Side-chain replacements in an antibody Fv against a putative phage terminase small subunit

Target, a putative P27-family phage terminase small subunit from Peptostreptococcus: MARKKEKDFKYYRKDIVKKMGAVGTYNKSFDHIIDVYSNMLLEYNQMLEKFTLNGSEYTIEYTNKSGATNYIKSPEYLIIEKLRVDIISYSRELGLSPSGLKKIKDDTADKKVSKLAQALKDV

Starting Fv: VH: QVQLQESGPGLVKPSQTLSLTCSFSGFSSPDIDDEIGWIRQPSGKGLEWLAYIFLFTIERYNPSLKSRLTISKDTSKNQVSLKITSVTAADTAVYFCARSKDGYFDYWGQGTLVTVSS VL: DIQMTQSTSSLSASVGDRVTITCRASQRIGNGLAWYQQKPGKAVKLLIYYASKLQSGVPSRFSGSGSGTDYTLTISSLQQEDFATYFCQQFGVGPSTFGQGTKLEIK

The two are predicted to dock like this:
């Protein structure tokens, strides 16, 4: 039985750069953000693997001071949820989500117009 | 309106690779709602979760099938693909795609039947 | 893997009846439980998530309860359109798993 290769930081970084290239958003100025994002993907994947393999609970029972019992998100799931939010935010910054890609392409078009306007003024 | 639709080959011969496509539309928050899973139901049997993909790069697989499964997303076409290698008669099932939320599935396609037969 | 058991495979009832369908997990799953409705020729429909939360657009006659290992889906006043197969799903522990289903039939 063949096993899938374990994904590491190099895997995620290479994959992110490849996908940014495919949508036209890669730029060397993003390298530090790409590194942070790649580490987030690695951490999220590792945390989720451990959470699901070890039988971690999405919710835990909590009884408040008045004696009422509720279900609240487990501490482990709160960490996973926060990583998920951060990953989505970075995905937008890198143009790897629908809204992020649109914004980067719109901003790039504005910069071309602004550079032309500046060049005409410097004459 | 959220819609998901499965597309598959109908009939596949043993030992071949089964390829399925999920086309989806109508997601109100596409950056957040970007999680698709696959579930199958063999005839007369229960549902079995196969895989899900978050964004384009976070994949999770049912451990019992992980070595044979590959899930991927085509961001240009709002499509998610599932491949199952080395199929046998045990892979005959109705295959569903569905949008995942925290591990549960709030919208499902109607399913596509795949039969593995010589 | 967590085994989800729906002890009743088929249940007969009449319009207007109160119906309870049960689901048991082989170990604690908290509120990581959902209920689904499946009808022939139609897409599967989410009814209940987090054991007790009603999905948007689902009639209020559906309700869910339970915690730990024992869960119930209740239909307070059965309607003609409620005859279907009902599945539970755990998503609280390990790979997600489903119950085998309970078919609700007209009496």
């Amino acid at each position: 039985m063949a096993r899938k290769k374990e994904k590491d930081f190099k895997y995620y970084r290479k994959d992110i750069v490849k996908k940014m290239g495919a949508v036209g958003t890669y730029n060397k100025s993003f390298d530090h953000i790409i590194d942070v994002y790649s580490n987030m993907l690695l951490e999220y994947n590792q945390m989720l693997e451990k959470f699901t393999l070890n039988g971690s609970e999405y919710t835990i029972e909590y009884t408040n001071k008045s004696g009422a019992t509720n279900y609240i998100k487990s501490p482990e799931y709160l960490i996973i949820e926060k990583l998920r939010v951060d990953i989505i935010s970075y995905s937008r910054e890198l143009g790897l989500s629908p809204s992020g890609l649109k914004k980067i392409k719109d901003d790039t078009a504005d910069k071309k117009v602004s550079k032309l306007a500046q060049a005409l003024k410097d004459v | 309106q959220v819609q998901l639709q499965e597309s598959g080959p109908g009939l596949v011969k043993p030992s071949q690779t089964l390829s399925l496509t999920c086309s989806f539309s109508g997601f109100s928050s596409p950056d957040i709602d970007d999680e698709i899973g696959w579930i199958r139901q063999p005839s007369g049997k229960g549902l079995e979760w196969l895989a899900y993909i978050f964004l384009f790069t976070i994949e999770r697989y049912n451990p019992s099938l992980k070595s044979r499964l590959t899930i991927s997303k085509d961001t240009s076409k709002n499509q998610v693909s599932l491949k199952i290698t080395s199929v046998t008669a045990a892979d005959t099932a109705v295959y569903f795609c569905a949008r995942s939320k925290d591990g549960y599935f709030d919208y499902w396609g109607q399913g596509t039947l795949v039969t593995v037969s010589s | 893997d967590i085994q989800m058991t729906q002890s009743t495979s088929s249940l007969s009832a009449s319009v207007g009846d109160r119906v309870t369908i049960t689901c048991r997990a082989s170990q604690r799953i908290g509120n990581g439980l959902a209920w689904y409705q499946q009808k022939p020729g139609k897409a599967v429909k989410l009814l209940i998530y987090y054991a007790s939360k009603l999905q948007s657009g689902v009639p209020s006659r559906f309700s869910g309860s339970g915690s730990g290992t024992d869960y119930t889906l209740t239909i307070s006043s059965l309607q003609q359109e409620d005859f279907a197969t009902y599945f539970c799903q755990q998503f609280g522990v390990g790979p997600s798993t489903f119950g085998q289903g309970t078919k609700l039939e007209i009496k």

Numbering is sequential along each chain. Antibody residues carry HC (heavy chain) or LC (light chain), and unlabelled residues are the target's. All structures and outcomes here were computed, not measured.

The site was largely helical. HC CDR-H1 faced the target's Arg84 and Arg92, while CDR-H2 lay across Leu41, Tyr44, Asn45 and Leu48. The LC reached Thr52, Thr59 and Tyr71. Each variant was built on, and compared with, the best design so far, called the incumbent.

HC D31Y + LC G30H ranked far worse. HC Asp31 had formed a salt bridge with Arg92 and hydrogen bonds with Ser97 and Ser99, whereas LC Gly30 had only grazed the target. The variant could not be placed reliably. Losing a compact carboxylate at that polar spot is a plausible cause, though the histidine may have contributed.

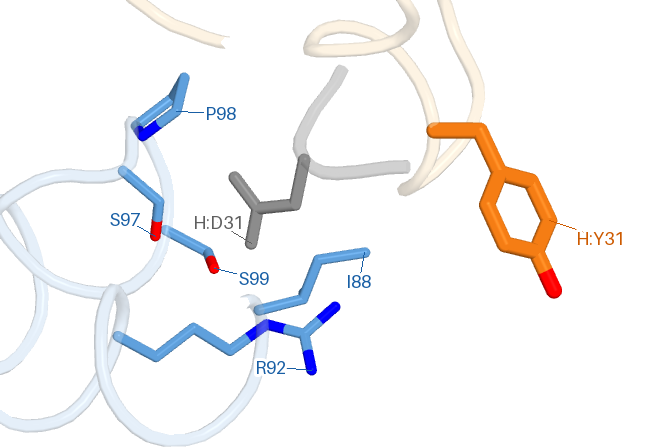
HC D31Y is overlaid on the earlier pose near Arg92, Ser97 and Ser99, with the old side chain gray, the new one orange and target residues blue. Throughout, dashed lines are the polar contacts of just the one model drawn; the discussion ignores those that don't recur across predictions.

HC L55G + HC F56R was predicted to be very harmful. HC Phe56 had rested against Ile16, Lys19 and Leu96, and HC Leu55 had made only light contact. No dependable pose emerged, but arginine would bring positive charge beside Lys19 in a mostly nonpolar patch, and glycine could loosen the loop.

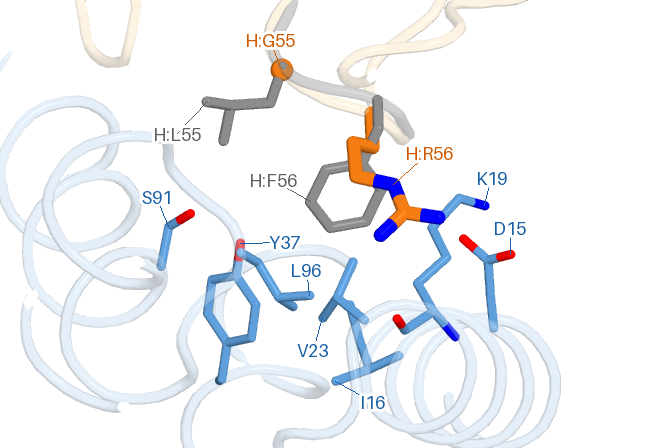
HC L55G + HC F56R is overlaid on the earlier pose near Ile16, Lys19, Tyr37 and Leu96.

With LC R28K + LC N31D, predicted binding was weaker. LC Asn31 had hydrogen-bonded to Thr59 and lain against Tyr71, while LC Arg28 had no consistent partner. The new geometry was uncertain. Aspartate keeps asparagine's shape but adds charge and lacks its hydrogen-bond donor, which may have mattered here.

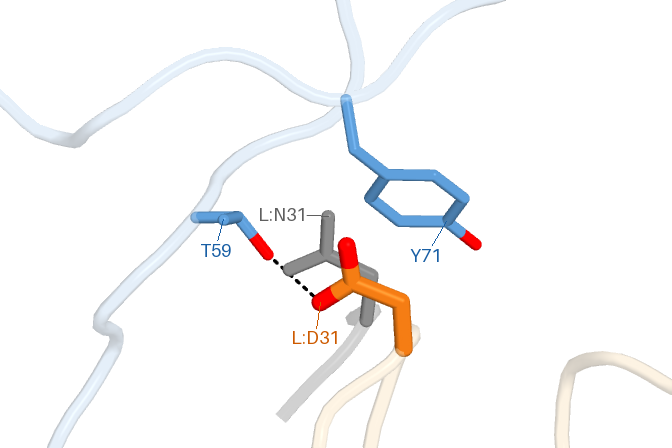
LC N31D is shown with Thr59 and Tyr71.

HC D31G + HC T57A + HC R60Y was much less likely to bind, by the model. Besides removing the HC Asp31 carboxylate, it took away the HC Thr57 hydroxyl that had bonded to Asp15. It also removed HC Arg60, which had hydrogen-bonded to Asn45, leaned on Leu48 and paired with Glu49. With no trustworthy pose, these polar losses could not be weighed separately.

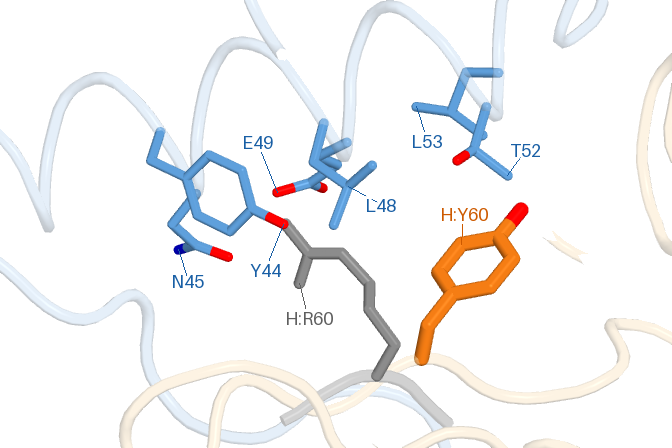
HC R60Y is shown with Asn45, Leu48 and Glu49.

HC P30L + HC T57I + HC R60H ranked worse. HC Pro30 had merely brushed Pro98, and the new contacts were unresolved. Isoleucine cannot supply threonine's side-chain hydrogen bond, and histidine is probably too short to span Asn45 and Glu49 as arginine had.

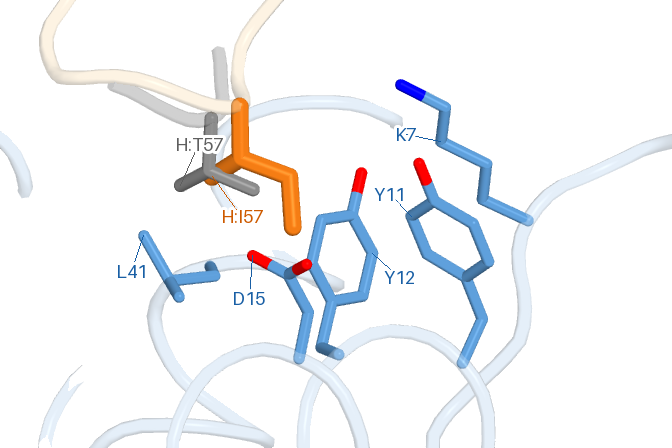
HC T57I is shown with Tyr12, Asp15 and Leu41.

For HC L55K + HC R60H + LC G32S, predicted binding was much weaker. Again HC Arg60 was gone and the model settled on no clear pose. HC Leu55 had sat near Tyr37 and Ile87, where a lysine's charge might be poorly solvated. LC Gly32 had only skimmed Thr59.

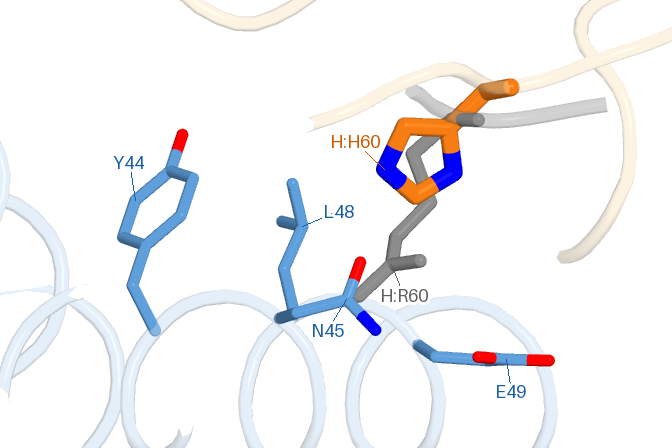
HC R60H is shown with Tyr44, Asn45, Leu48 and Glu49.

HC E35D + LC G32N + LC G92V ranked better and became the incumbent. HC Asp35 kept the salt bridge to Arg84 with a shorter side chain. LC Val92 packed against Gly55, where glycine had made only glancing contacts nearby, and LC Asn32 lightly touched Glu57 and Tyr58 instead of Thr59. Elsewhere, HC Asp33 gained a backbone hydrogen bond to Arg84 and contact with Ile88, and HC Asp31 settled against Ser99. A closer fit of CDR-H1 and the added LC packing could both have helped.

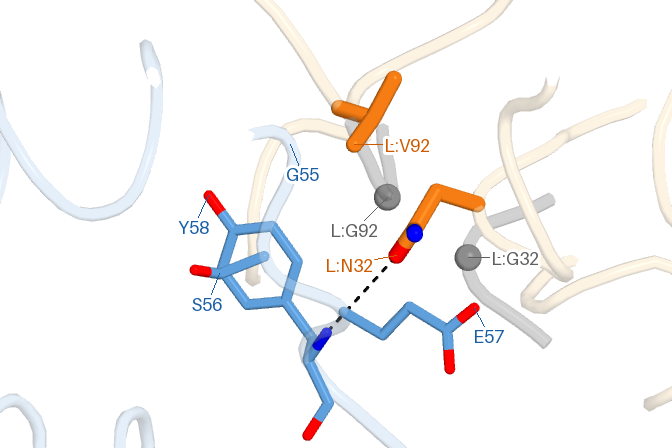
LC G32N + LC G92V is shown with Gly55, Ser56, Glu57 and Tyr58.

HC D35G + HC F54Y + LC V92S was predicted to be strongly harmful. It removed the acid paired with Arg84 and the valine against Gly55. It also added a hydroxyl to the HC Phe54 ring, which had nestled among Tyr44, Arg84, Ile87 and Ile88. Burying that hydroxyl could be costly, but there was no reliable structure to check.

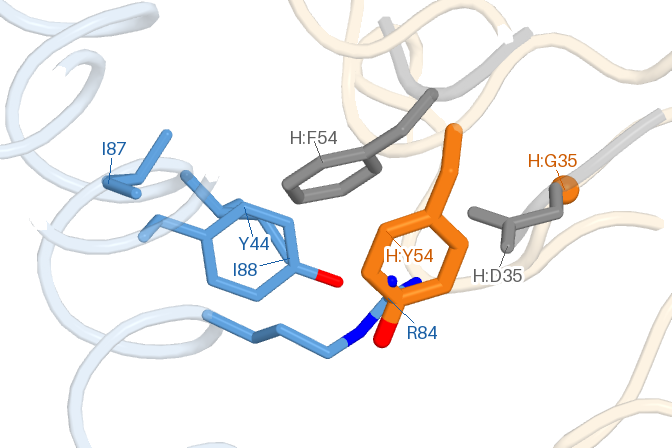
HC D35G + HC F54Y is overlaid on the earlier pose near Tyr44, Arg84, Ile87 and Ile88.

HC E59W + LC S52Y + LC V93Q ranked far below the incumbent. HC Glu59 had formed a salt bridge with Lys7, while tryptophan only grazed Lys7 and Tyr11. LC Tyr52 gained a faint touch on Tyr71, and LC Gln93 stayed as peripheral as the valine. The HC Thr57 backbone bond to Lys7, the HC Ile58 contact with Tyr12 and a bridge from HC Asp33 to Arg92 also disappeared. The added bulk apparently offered little in return for these losses.

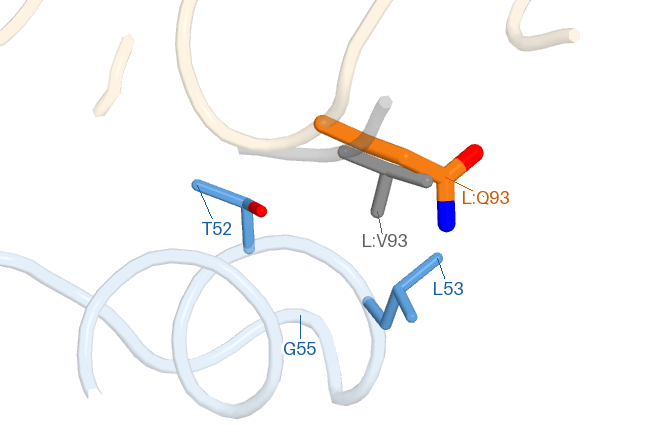
LC V93Q is shown with Thr52, Leu53 and Gly55.

HC T57I + LC P95R was less likely to bind, by the model. HC Ile57 kept threonine's contact with Leu41 but lost the hydrogen bonds to Asp15 and Lys7. LC Arg95 just reached Thr52 and Ser56, where proline had made no stable contact. The pose moved, and although some packing appeared elsewhere, HC Asp33 let go of Arg84, Ile88 and Arg92. The alanine and isoleucine variants at HC 57 all fit a useful role for the hydroxyl, though none isolated it.

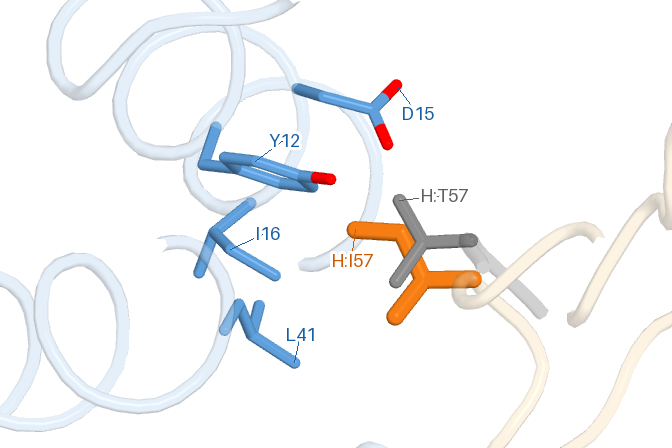
HC T57I is shown with Tyr12, Asp15, Ile16 and Leu41.

With HC D34I + LC P95R, predicted binding was much stronger, and both replacements were carried forward. HC Asp34 had only brushed Arg84, and isoleucine added just a light touch on Ile88. LC Arg95 now packed against Thr52. Around them the contacts rearranged: HC Ile32 met Ile88, HC Phe54 met Leu48 and HC Leu55 met Tyr44, while HC Asp33 again lost its partners.

Since LC P95R and the HC Asp33 losses also occurred in the preceding variant, neither alone accounts for the difference. HC Ile34 may have helped its hydrophobic neighbours settle onto the helices, but its own contacts explain little, and it was not tested alone.

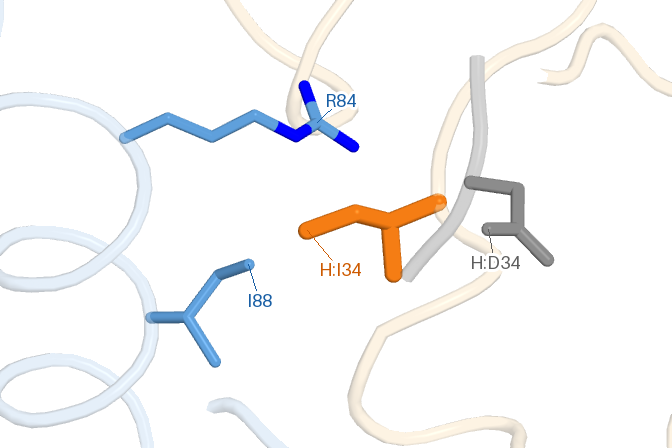
HC D34I is shown near Arg84 and Ile88, with the old binder overlaid on the new pose.

HC I32L + HC D35N + HC R60W ranked far worse. In an altered pose, HC Leu32 lay on Pro98 and Ser99 rather than Ile88, and neutral HC Asn35 hardly reached Arg84. HC Trp60 covered Leu48 and Glu49 but lacked arginine's hydrogen bonds to Asn45. HC Asp31 also lost Arg92 and Ser97. HC Asp33 took over the Arg92 bridge, evidently without making up the deficit.

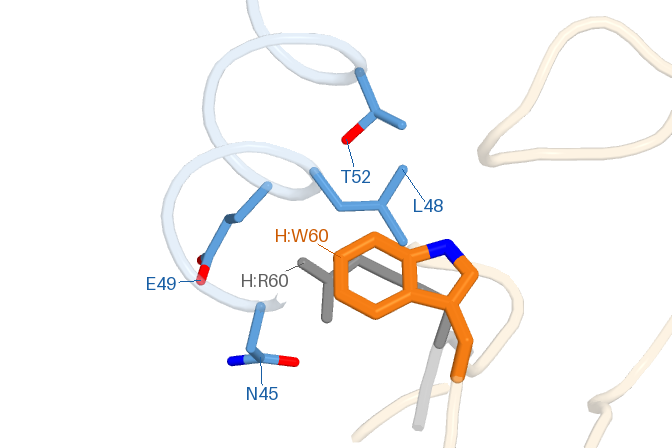
HC R60W is shown with Asn45, Leu48, Glu49 and Thr52.

The model judged HC P30V + HC R60L + LC R95T very harmful. HC Pro30 had by now been resting on Pro98, whereas valine met Val23 as the Fv moved. HC Leu60 kept Leu48 but not the Asn45 bonds, and LC Thr95 still contacted Thr52. HC Asp31 again parted from Arg92 and Ser97, suggesting that retained packing could not replace the polar anchors.

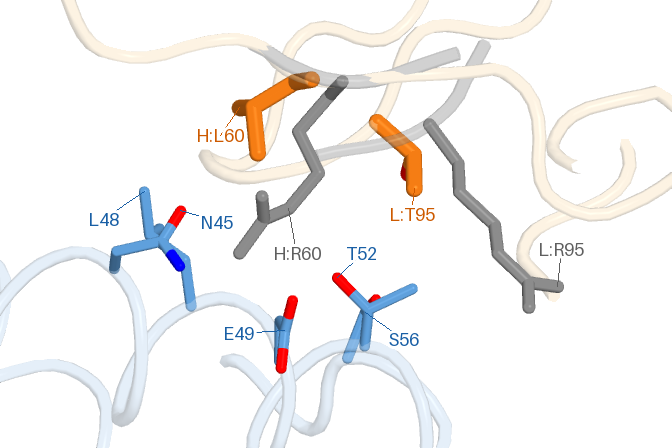
HC R60L + LC R95T is shown with Asn45, Leu48 and Thr52.

HC P30L + HC D35E + LC G30L gave far weaker predicted binding. HC Leu30 extended proline's Pro98 contact to Ser97 and Leu101, and HC Glu35 still paired with Arg84. LC Leu30 packed against Tyr58 and Thr59, where glycine had only skimmed Tyr71. However, the Fv was displaced, and HC Asp31 lost Arg92 and Ser97. Every variant replacing HC Pro30 ranked worse, so its rigid ring may position the adjacent aspartate, although other replacements always came along.

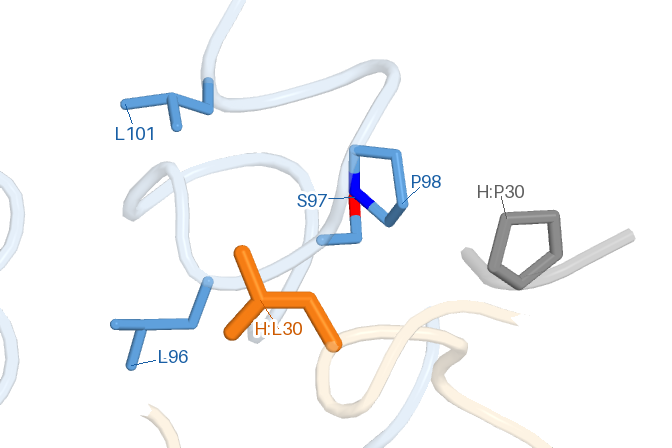
HC P30L is shown near Ser97, Pro98 and Leu101, with the old binder overlaid on the new pose.

HC F54D + LC V92S was far less likely to bind, by the model. HC Asp54 exchanged phenylalanine's packing on Leu48 for a hydrogen bond to Tyr44 and a salt bridge to Arg84. LC Ser92, like the incumbent's valine, made only slight contact around Tyr58. The contacts alone do not explain the drop. One possibility is that stripping water from a carboxylate on this hydrophobic surface cost more than the new bonds returned.

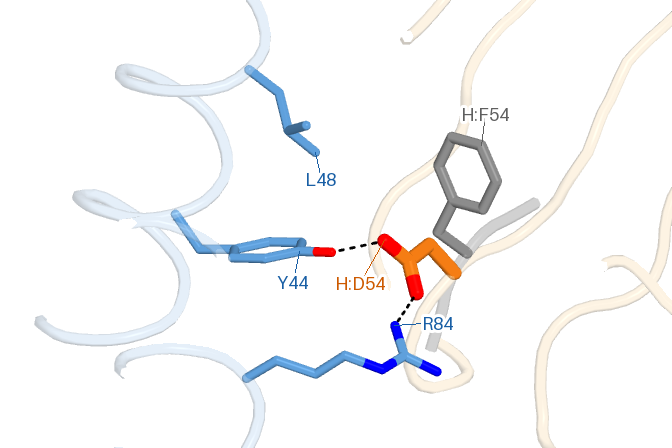
HC F54D is shown with Tyr44, Leu48 and Arg84.

The best design overall carried HC D34I + HC E35D + LC G32N + LC G92V + LC P95R. It ranked far better than the start, and its interface was predicted with confidence.

Final Fv: VH: QVQLQESGPGLVKPSQTLSLTCSFSGFSSPDIDIDIGWIRQPSGKGLEWLAYIFLFTIERYNPSLKSRLTISKDTSKNQVSLKITSVTAADTAVYFCARSKDGYFDYWGQGTLVTVSS VL: DIQMTQSTSSLSASVGDRVTITCRASQRIGNNLAWYQQKPGKAVKLLIYYASKLQSGVPSRFSGSGSGTDYTLTISSLQQEDFATYFCQQFVVGRSTFGQGTKLEIK

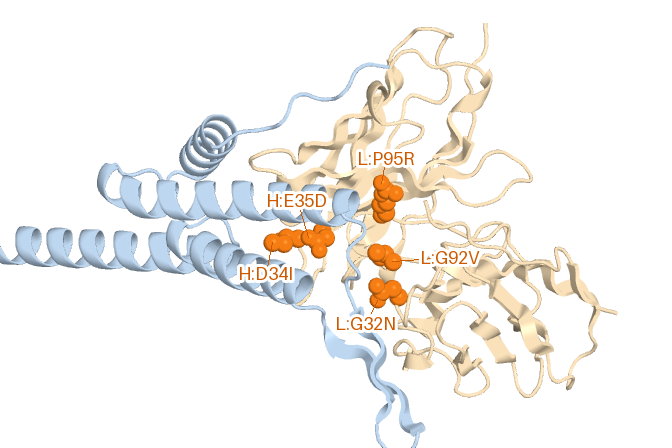
The whole final complex is shown with the target pale blue, the binder pale orange and side chains that differ from the start as orange spheres.

For this target, the predictions favored a hydrophobic centre surrounded by specific polar partners, mostly from the HC. They favored acids at HC 31 for Arg92, Ser97 and Ser99, at HC 35 for Arg84, and at HC 59 for Lys7. Arginine at HC 60 combined hydrogen bonding to Asn45 with packing on Leu48. Threonine at HC 57 likewise did both jobs, ending against Tyr12 and Leu41 with a hydrogen bond to Lys19.

Nonpolar side chains at HC 32, 54, 55 and 58 covered Leu41, Tyr44, Leu48, Ile87 and Ile88, with HC Ile34 alongside and HC Pro30 on Pro98. At the edge, LC Arg28 paired with Glu61, LC Asn31 met Tyr71, LC Val93 met Tyr58 and LC Arg95 met Thr52.

Because the replacements came in groups, these preferences are inferences. The predictions argued against removing the polar anchors, putting charge at HC 54 to 56, or accepting extra packing that pulls HC Asp31 away from Arg92 and Ser97.